# Mutating a nanobody against a MoaD/ThiS family protein

A surface that mixes oily and charged side chains poses a double problem: a binder must cover the nonpolar atoms while leaving the polar ones with partners or access to water. The site considered here, on a MoaD/ThiS family protein from Galbibacter sp., is such a surface, with leucine, isoleucine and phenylalanine alongside acidic residues. The binder is a nanobody (VHH). All structures and binding effects described below are predicted, not measured.

Target sequence: MQVLLFGVTKDITSQDALDIPESENIMDVGQLKSYLKQKYPGLGQLSSLAVAVNSAYAEEDVQIKPTDELALIPPVSGG

Starting nanobody: QVQLQESGGGLVQAGGSLRLSCAASGNTSSLWFLGWYRQAPGKEREFVAAIVLNVLIYYADSVKGRFTISRDNAKNTVYLQMNSLKPEDTAVYYCASGALRYWGQGTQVTVSS

Co-folded model of the target and the binder:
Amino acid sequence: MQVLLFGVTKDITSQDALDIPESENIMDVGQLKSYLKQKYPGLGQLSSLAVAVNSAYAEEDVQIKPTDELALIPPVSGG
Amino acid sequence: QVQLQESGGGLVQAGGSLRLSCAASGNTSSLWFLGWYRQAPGKEREFVAAIVLNVLIYYADSVKGRFTISRDNAKNTVYLQMNSLKPEDTAVYYCASGALRYWGQGTQVTVSS
Repeated sequence: MQVLLFGVTKDITSQDALDIPESENIMDVGQLKSYLKQKYPGLGQLSSLAVAVNSAYAEEDVQIKPTDELALIPPVSGG
Repeated sequence: QVQLQESGGGLVQAGGSLRLSCAASGNTSSLWFLGWYRQAPGKEREFVAAIVLNVLIYYADSVKGRFTISRDNAKNTVYLQMNSLKPEDTAVYYCASGALRYWGQGTQVTVSS
């Protein structure tokens, strides 16, 4: 499962994208956010952290599949 | 299921400008993310610029103020206008979509001093 990173989320993780092993058994957006904030505590300190699933922002109860296109959307980014 | 084709690379003197294009075809549902990445010889590929959710624009700090990303939705084409080019901008530039599942073949940009 791959998650794209932009803006400050790239700075916090030092990566353009994260590969999450299937063994982590992440099945919805809420679980994804919790996993990432635990692994990268800096993500938990952002004023907001949204997730895009395919073409839309997703609430925490949205289920995710290995074929979904995922991105973390940080607070407003000027660059 | 998305095909990406970059164009517009070339040789340019420092301080010059180039405009890269990336034409996308195939499954347009994956085009909510379109991004530019670059890789210089002996270095890791690095992020340059992206349009996300059709409206959010991100730039790497090293290009902010010099590069501009834009998109023509009617043509499914993303552009990278590169101004004030420096030798350190020399790289192969790649277009990506589909959460980095789909990549173009790349276009060479060489900036001479």

Residues are numbered sequentially along each chain, without an antibody numbering scheme. At the start, all three of the nanobody's binding loops (CDR1, CDR2 and CDR3) and some framework residues touch the target. Each candidate mutates the nanobody and is compared with the working design, the best one so far.

1. Changing alanine 99 to valine in CDR3 is predicted to be neutral. Both side chains pack against target Leu4 and Glu69, so the extra methyl groups seem to fit without finding a new partner. The working design keeps alanine.

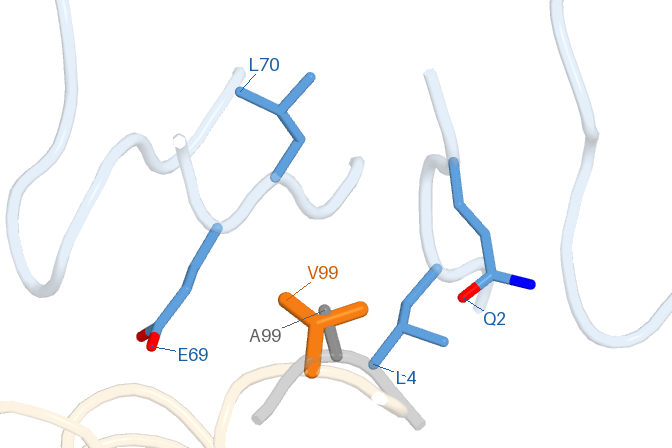
Alanine 99 to valine near target Leu4 and Glu69, with the old side chain gray, the new one orange and target residues blue. The close-ups each come from a single predicted structure, whose polar contacts are dashed; the text goes by what most predictions agree on, which may be fewer bonds.

2. With leucine 53 to arginine in CDR2, computed binding goes down sharply. The leucine lies against target Ala52, Ser55, Tyr57 and Ile73, a patch with no acidic side chain to pair with a positive charge. That mismatch is a plausible cause, though the arginine candidate cannot be placed reliably. Leucine stays.

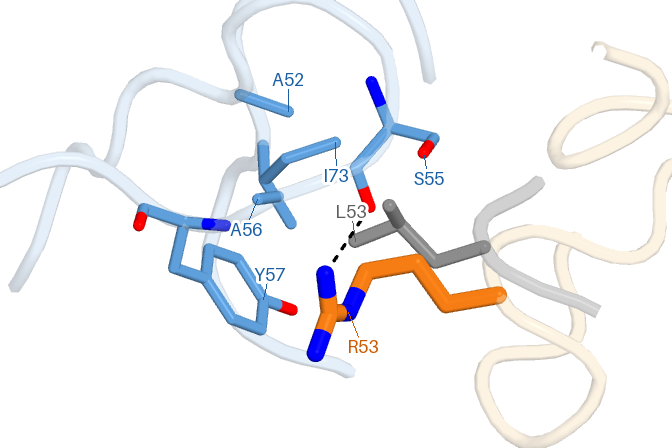
Leucine 53 to arginine, with target Ala52, Ser55, Tyr57 and Ile73.

3. Mutating serine 30 to glutamate in CDR1 is predicted to be deleterious. The serine hydrogen-bonds to target Glu69. The new binding geometry is uncertain, but replacing a hydrogen-bond donor with a second carboxylate would be expected to cause repulsion. The mutation is dropped.

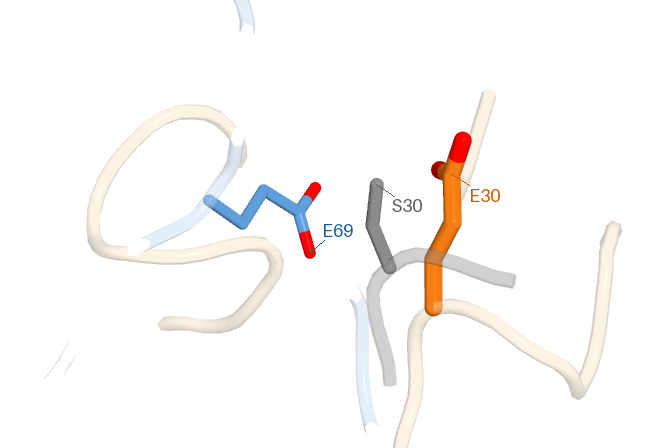
Serine 30 to glutamate beside target Glu69.

4. This candidate combines serine 29 to methionine in CDR1 with alanine 99 to arginine in CDR3, and is predicted to bind worse. Nanobody Ser29 only grazes target Glu69, while Ala99 sits against target Leu4 and Glu69. Either longer side chain could crowd the interface, but with two changes and no dependable model, the cause stays open. Neither is kept.

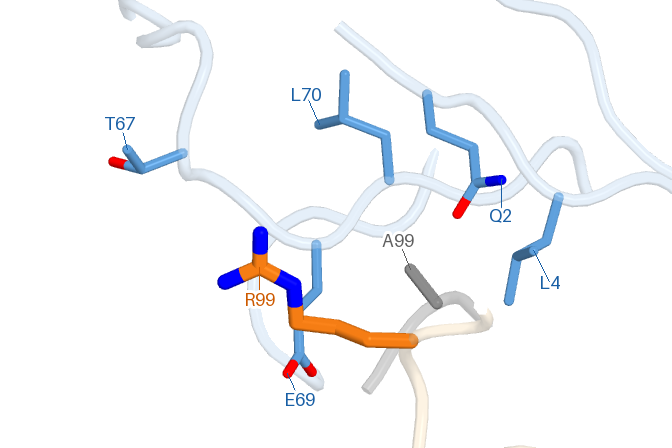
Alanine 99 to arginine, with target Gln2, Leu4 and Glu69.

5. After leucine 100 to valine in CDR3, predicted binding is weaker. The leucine packs against target Gln2 and Leu4. Valine is shorter and branches next to the backbone, which might alter its reach or the shape of the loop, although the model is too uncertain to show either. The working design is unchanged.

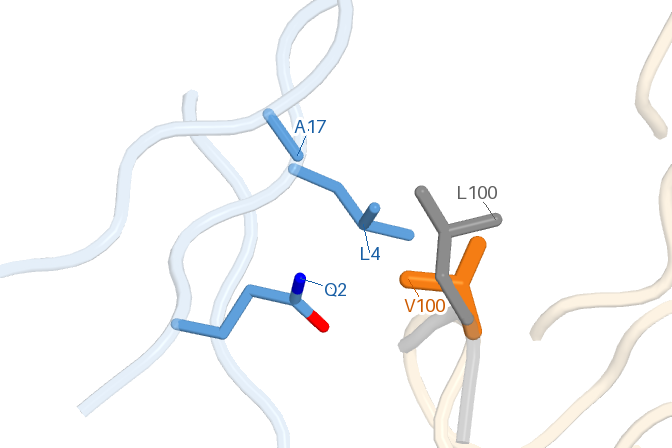
Leucine 100 to valine near target Gln2 and Leu4.

6. On changing phenylalanine 33 to isoleucine in CDR1, the modelled interface improves. Old and new side chains both touch target Leu4 and Phe6, so the contacts alone do not explain the gain. A smaller aliphatic group may settle against this hydrophobic pair more easily than a rigid ring. Ile33 enters the working design.

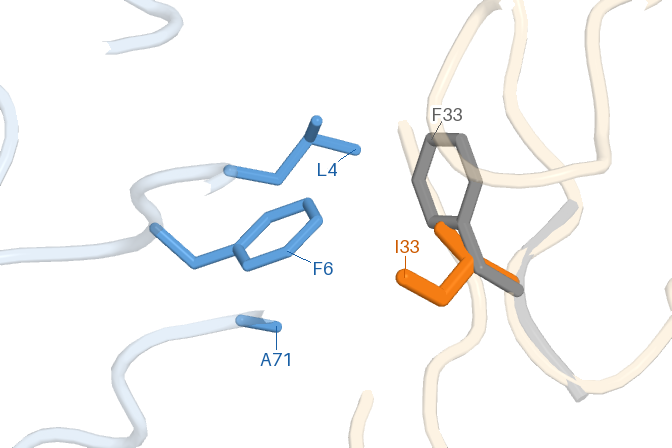
Phenylalanine 33 to isoleucine, with target Leu4 and Phe6.

7. Replacing valine 52 with methionine in CDR2 is predicted to be strongly deleterious. The valine rests on target Phe6, as does the nanobody's nearby Ala50. No trustworthy arrangement emerges for methionine; since it is also hydrophobic, its length or shape is the likelier problem. Valine is retained.

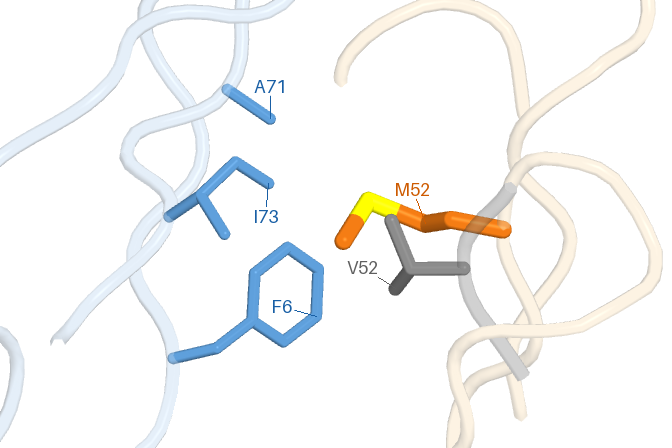
Valine 52 to methionine, with target Phe6, Ala71 and Ile73.

8. Leucine 100 to valine is tried again, now alongside Ile33, and computed binding goes down. The leucine touches target Leu4, whereas valine makes no lasting contact. Elsewhere, nanobody Ser30 loses its hydrogen bond to target Glu69, Ala99 loses its packing on that glutamate, and framework Phe47 leaves target Phe6. This spread suggests that the binder as a whole sits differently. Leucine remains.

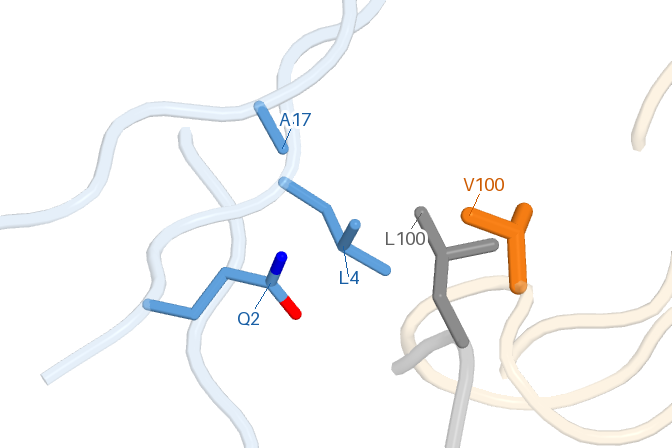
Leucine 100 to valine in the Ile33 design, with target Gln2 and Leu4.

9. With serine 30 to arginine in CDR1 and tyrosine 58 to asparagine in CDR2, predicted binding is much weaker. The serine hydrogen-bonds to target Glu69, and the tyrosine covers target Phe6, Gly7 and Pro74. Small, polar asparagine would be a poor substitute for that ring, but the new complex is unresolved and arginine may share the blame. Both are discarded.

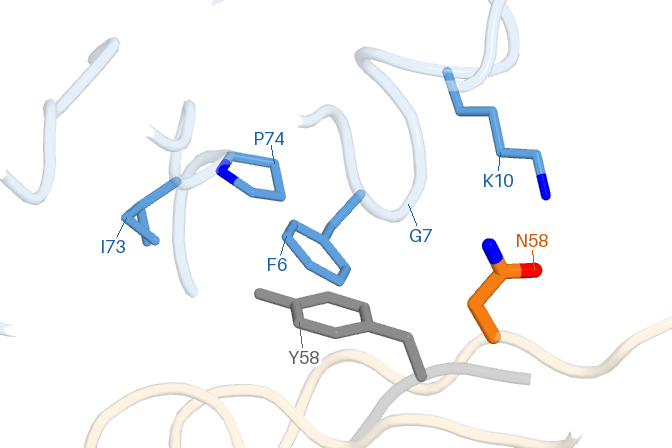
Tyrosine 58 to asparagine, with target Phe6, Gly7 and Pro74.

10. The pairing of serine 29 to glycine in CDR1 and arginine 101 to glutamate in CDR3 is predicted to bind worse. The serine only brushes target Glu69, but the arginine forms a salt bridge with it and hydrogen-bonds to the backbone of target Thr67 and Asp68. Neither replacement holds a contact, and nanobody Ala99 slips off target Leu4 and Glu69. Reversing the charge beside an acidic patch is the likelier cause, though it is not tested alone. The pair is set aside.

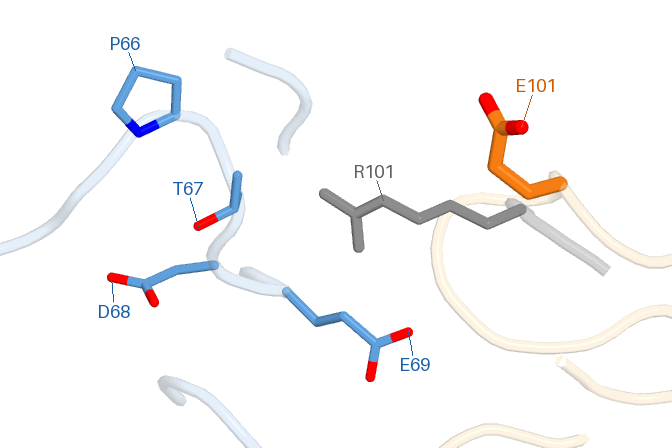
Arginine 101 to glutamate near target Thr67, Asp68 and Glu69.

11. When isoleucine 33 to phenylalanine is joined by leucine 34 to methionine, both in CDR1, the modelled interface deteriorates. The restored ring still meets target Leu4 and Phe6, neither residue at position 34 engages the target, and nanobody Tyr58 loses touch with target Gly7. The result agrees with candidate 6, although methionine could contribute indirectly. The working design keeps Ile33 and Leu34.

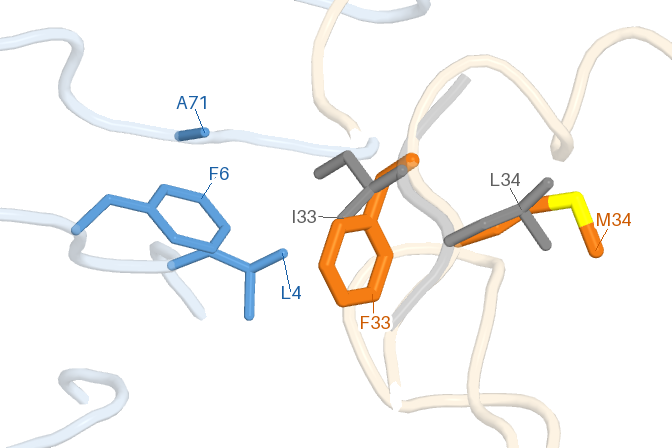
Isoleucine 33 to phenylalanine and leucine 34 to methionine, with target Leu4 and Phe6.

12. With serine 30 to histidine in CDR1 and tyrosine 58 to phenylalanine in CDR2, computed binding goes up. Histidine preserves the hydrogen bond to target Glu69 and also packs against it. Phenylalanine, lacking the hydroxyl, keeps target Phe6, Gly7 and Pro74 and adds nonpolar Val76. The gain comes even though nanobody Arg101 loses its salt bridge to target Glu69 and its hydrogen bond to the target Thr67 backbone. Either mutation could be responsible, and both are carried forward.

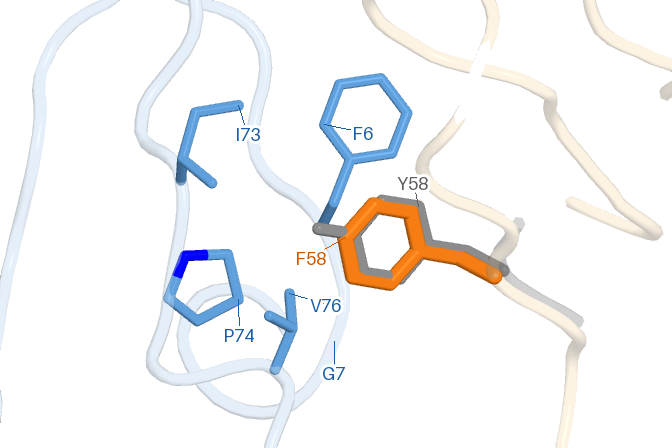
Tyrosine 58 to phenylalanine, with target Phe6, Gly7, Pro74 and Val76.

13. The candidate carrying glycine 98 to arginine in CDR3 is predicted to bind far worse. Glycine hardly touches target Glu69, while arginine packs on it and forms a salt bridge. However, nanobody Ala99 loses contact with that glutamate, and Arg101 loses its hydrogen bond to the target Asp68 backbone. The loop may need glycine's small size or flexibility more than it needs an ion pair. Glycine stays.

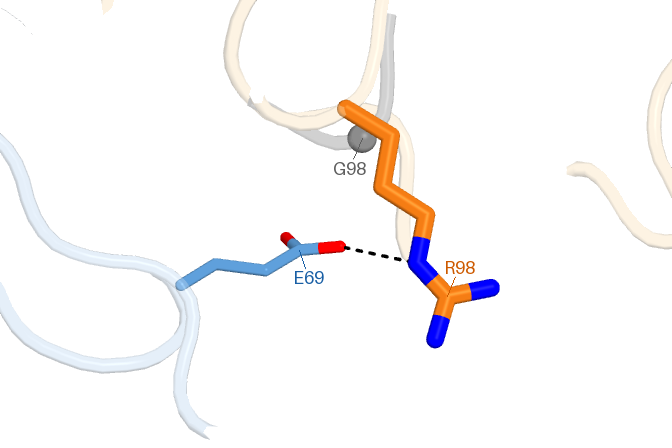
Glycine 98 to arginine beside target Glu69.

14. Together, leucine 56 to phenylalanine in CDR2 and leucine 100 to isoleucine in CDR3 are predicted to be deleterious. Phenylalanine keeps target Ile73 and Val76 and adds Tyr57; isoleucine keeps target Leu4 and adds Gln2. These wider contacts do not account for the loss, and neither mutation can be singled out. Both leucines are retained.

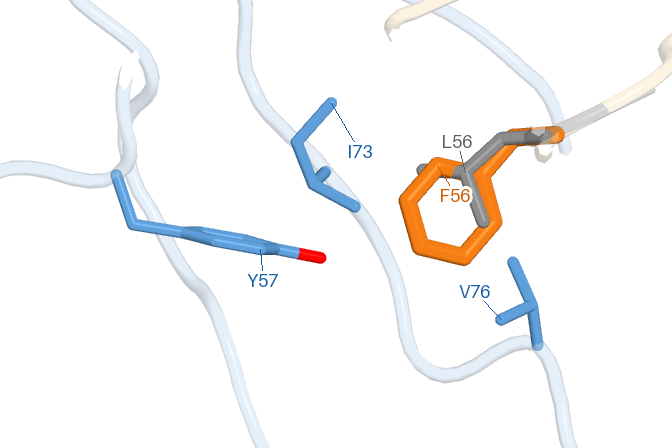
Leucine 56 to phenylalanine, with target Tyr57, Ile73 and Val76.

15. For histidine 30 to phenylalanine in CDR1, predicted binding is weaker. The new ring still packs on target Glu69 but cannot hydrogen-bond to it, and the return of nanobody Arg101's salt bridge to that glutamate does not compensate. Position 30 therefore appears to need a donor as well as contact surface. Histidine is kept.

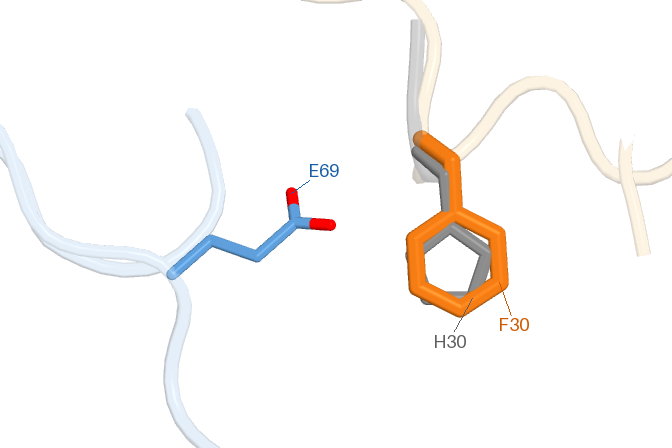
Histidine 30 to phenylalanine next to target Glu69.

16. Changing phenylalanine 58 to tryptophan in CDR2 leaves computed binding about the same. The larger ring still covers target Phe6, Gly7 and Pro74, and trades Val76 for Ile73. Meanwhile, nanobody Ile33 loses target Phe6, and nanobody Leu53 loses target Ala52. The added bulk seems only to redistribute the packing, and phenylalanine remains.

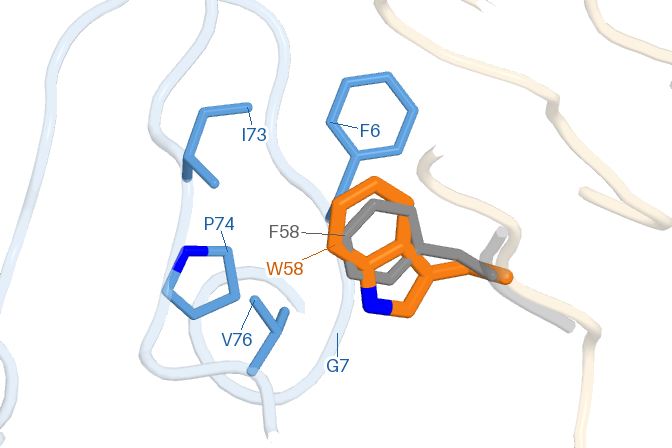
Phenylalanine 58 to tryptophan, with target Phe6, Gly7, Ile73, Pro74 and Val76.

17. Mutating leucine 100 to proline in CDR3 is predicted to be beneficial. Where leucine touches target Leu4, proline touches target Gln2. Nanobody Arg101 takes over the packing on Leu4 and gives up its hydrogen bond to the target Asp68 backbone, while the backbone of nanobody Ala99 gains a hydrogen bond to target Glu69. Since valine is also smaller than leucine yet fares worse, proline probably helps by shaping the loop. It joins the working design.

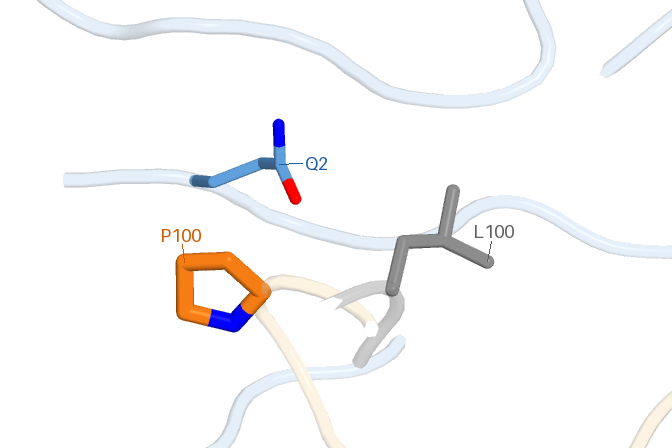
Leucine 100 to proline near target Gln2, with the old binder laid onto the new pose.

Candidate 17 is the best design overall, differing from the start by His30, Ile33, Phe58 and Pro100. It is predicted to bind far better than the starting nanobody, although confidence in its modelled interface is only moderate.

Final nanobody: QVQLQESGGGLVQAGGSLRLSCAASGNTSHLWILGWYRQAPGKEREFVAAIVLNVLIFYADSVKGRFTISRDNAKNTVYLQMNSLKPEDTAVYYCASGAPRYWGQGTQVTVSS

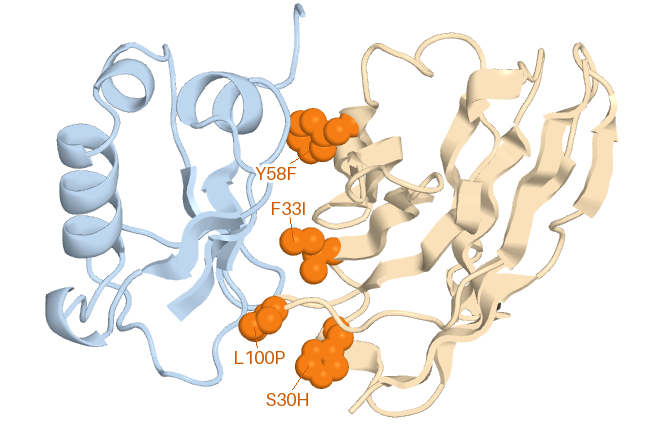
The whole final complex, with the target pale blue, the binder pale orange and side chains that differ from the start as orange spheres.

## What the target wants from a binder

The predictions favor closely fitted nonpolar side chains around target Leu4 and Phe6. On the nanobody, that means isoleucine over phenylalanine at 33, compact valine at 52 and an aromatic ring at 58, where tryptophan offers no gain over phenylalanine. Nanobody Phe47 and Ala50 also contact target Phe6, and Leu53 and Leu56 extend the packing to target Tyr57, Ile73 and Val76.

At target Glu69, they favor hydrogen-bond donors: nanobody His30, the Ala99 backbone and Trp32, which also packs broadly against the target but is never varied. A salt bridge to this glutamate appears dispensable. In CDR3, they favor glycine at 98, a small residue at 99 and proline at 100.

The predictions argue against glutamate or phenylalanine at nanobody position 30, methionine at 52, arginine at 53 or 98, and valine at 100. Glutamate at 101 and asparagine at 58 are also suspect, though each appears only with a second mutation. Throughout, they favor side chains that fit with their neighbours over those that merely add contacts.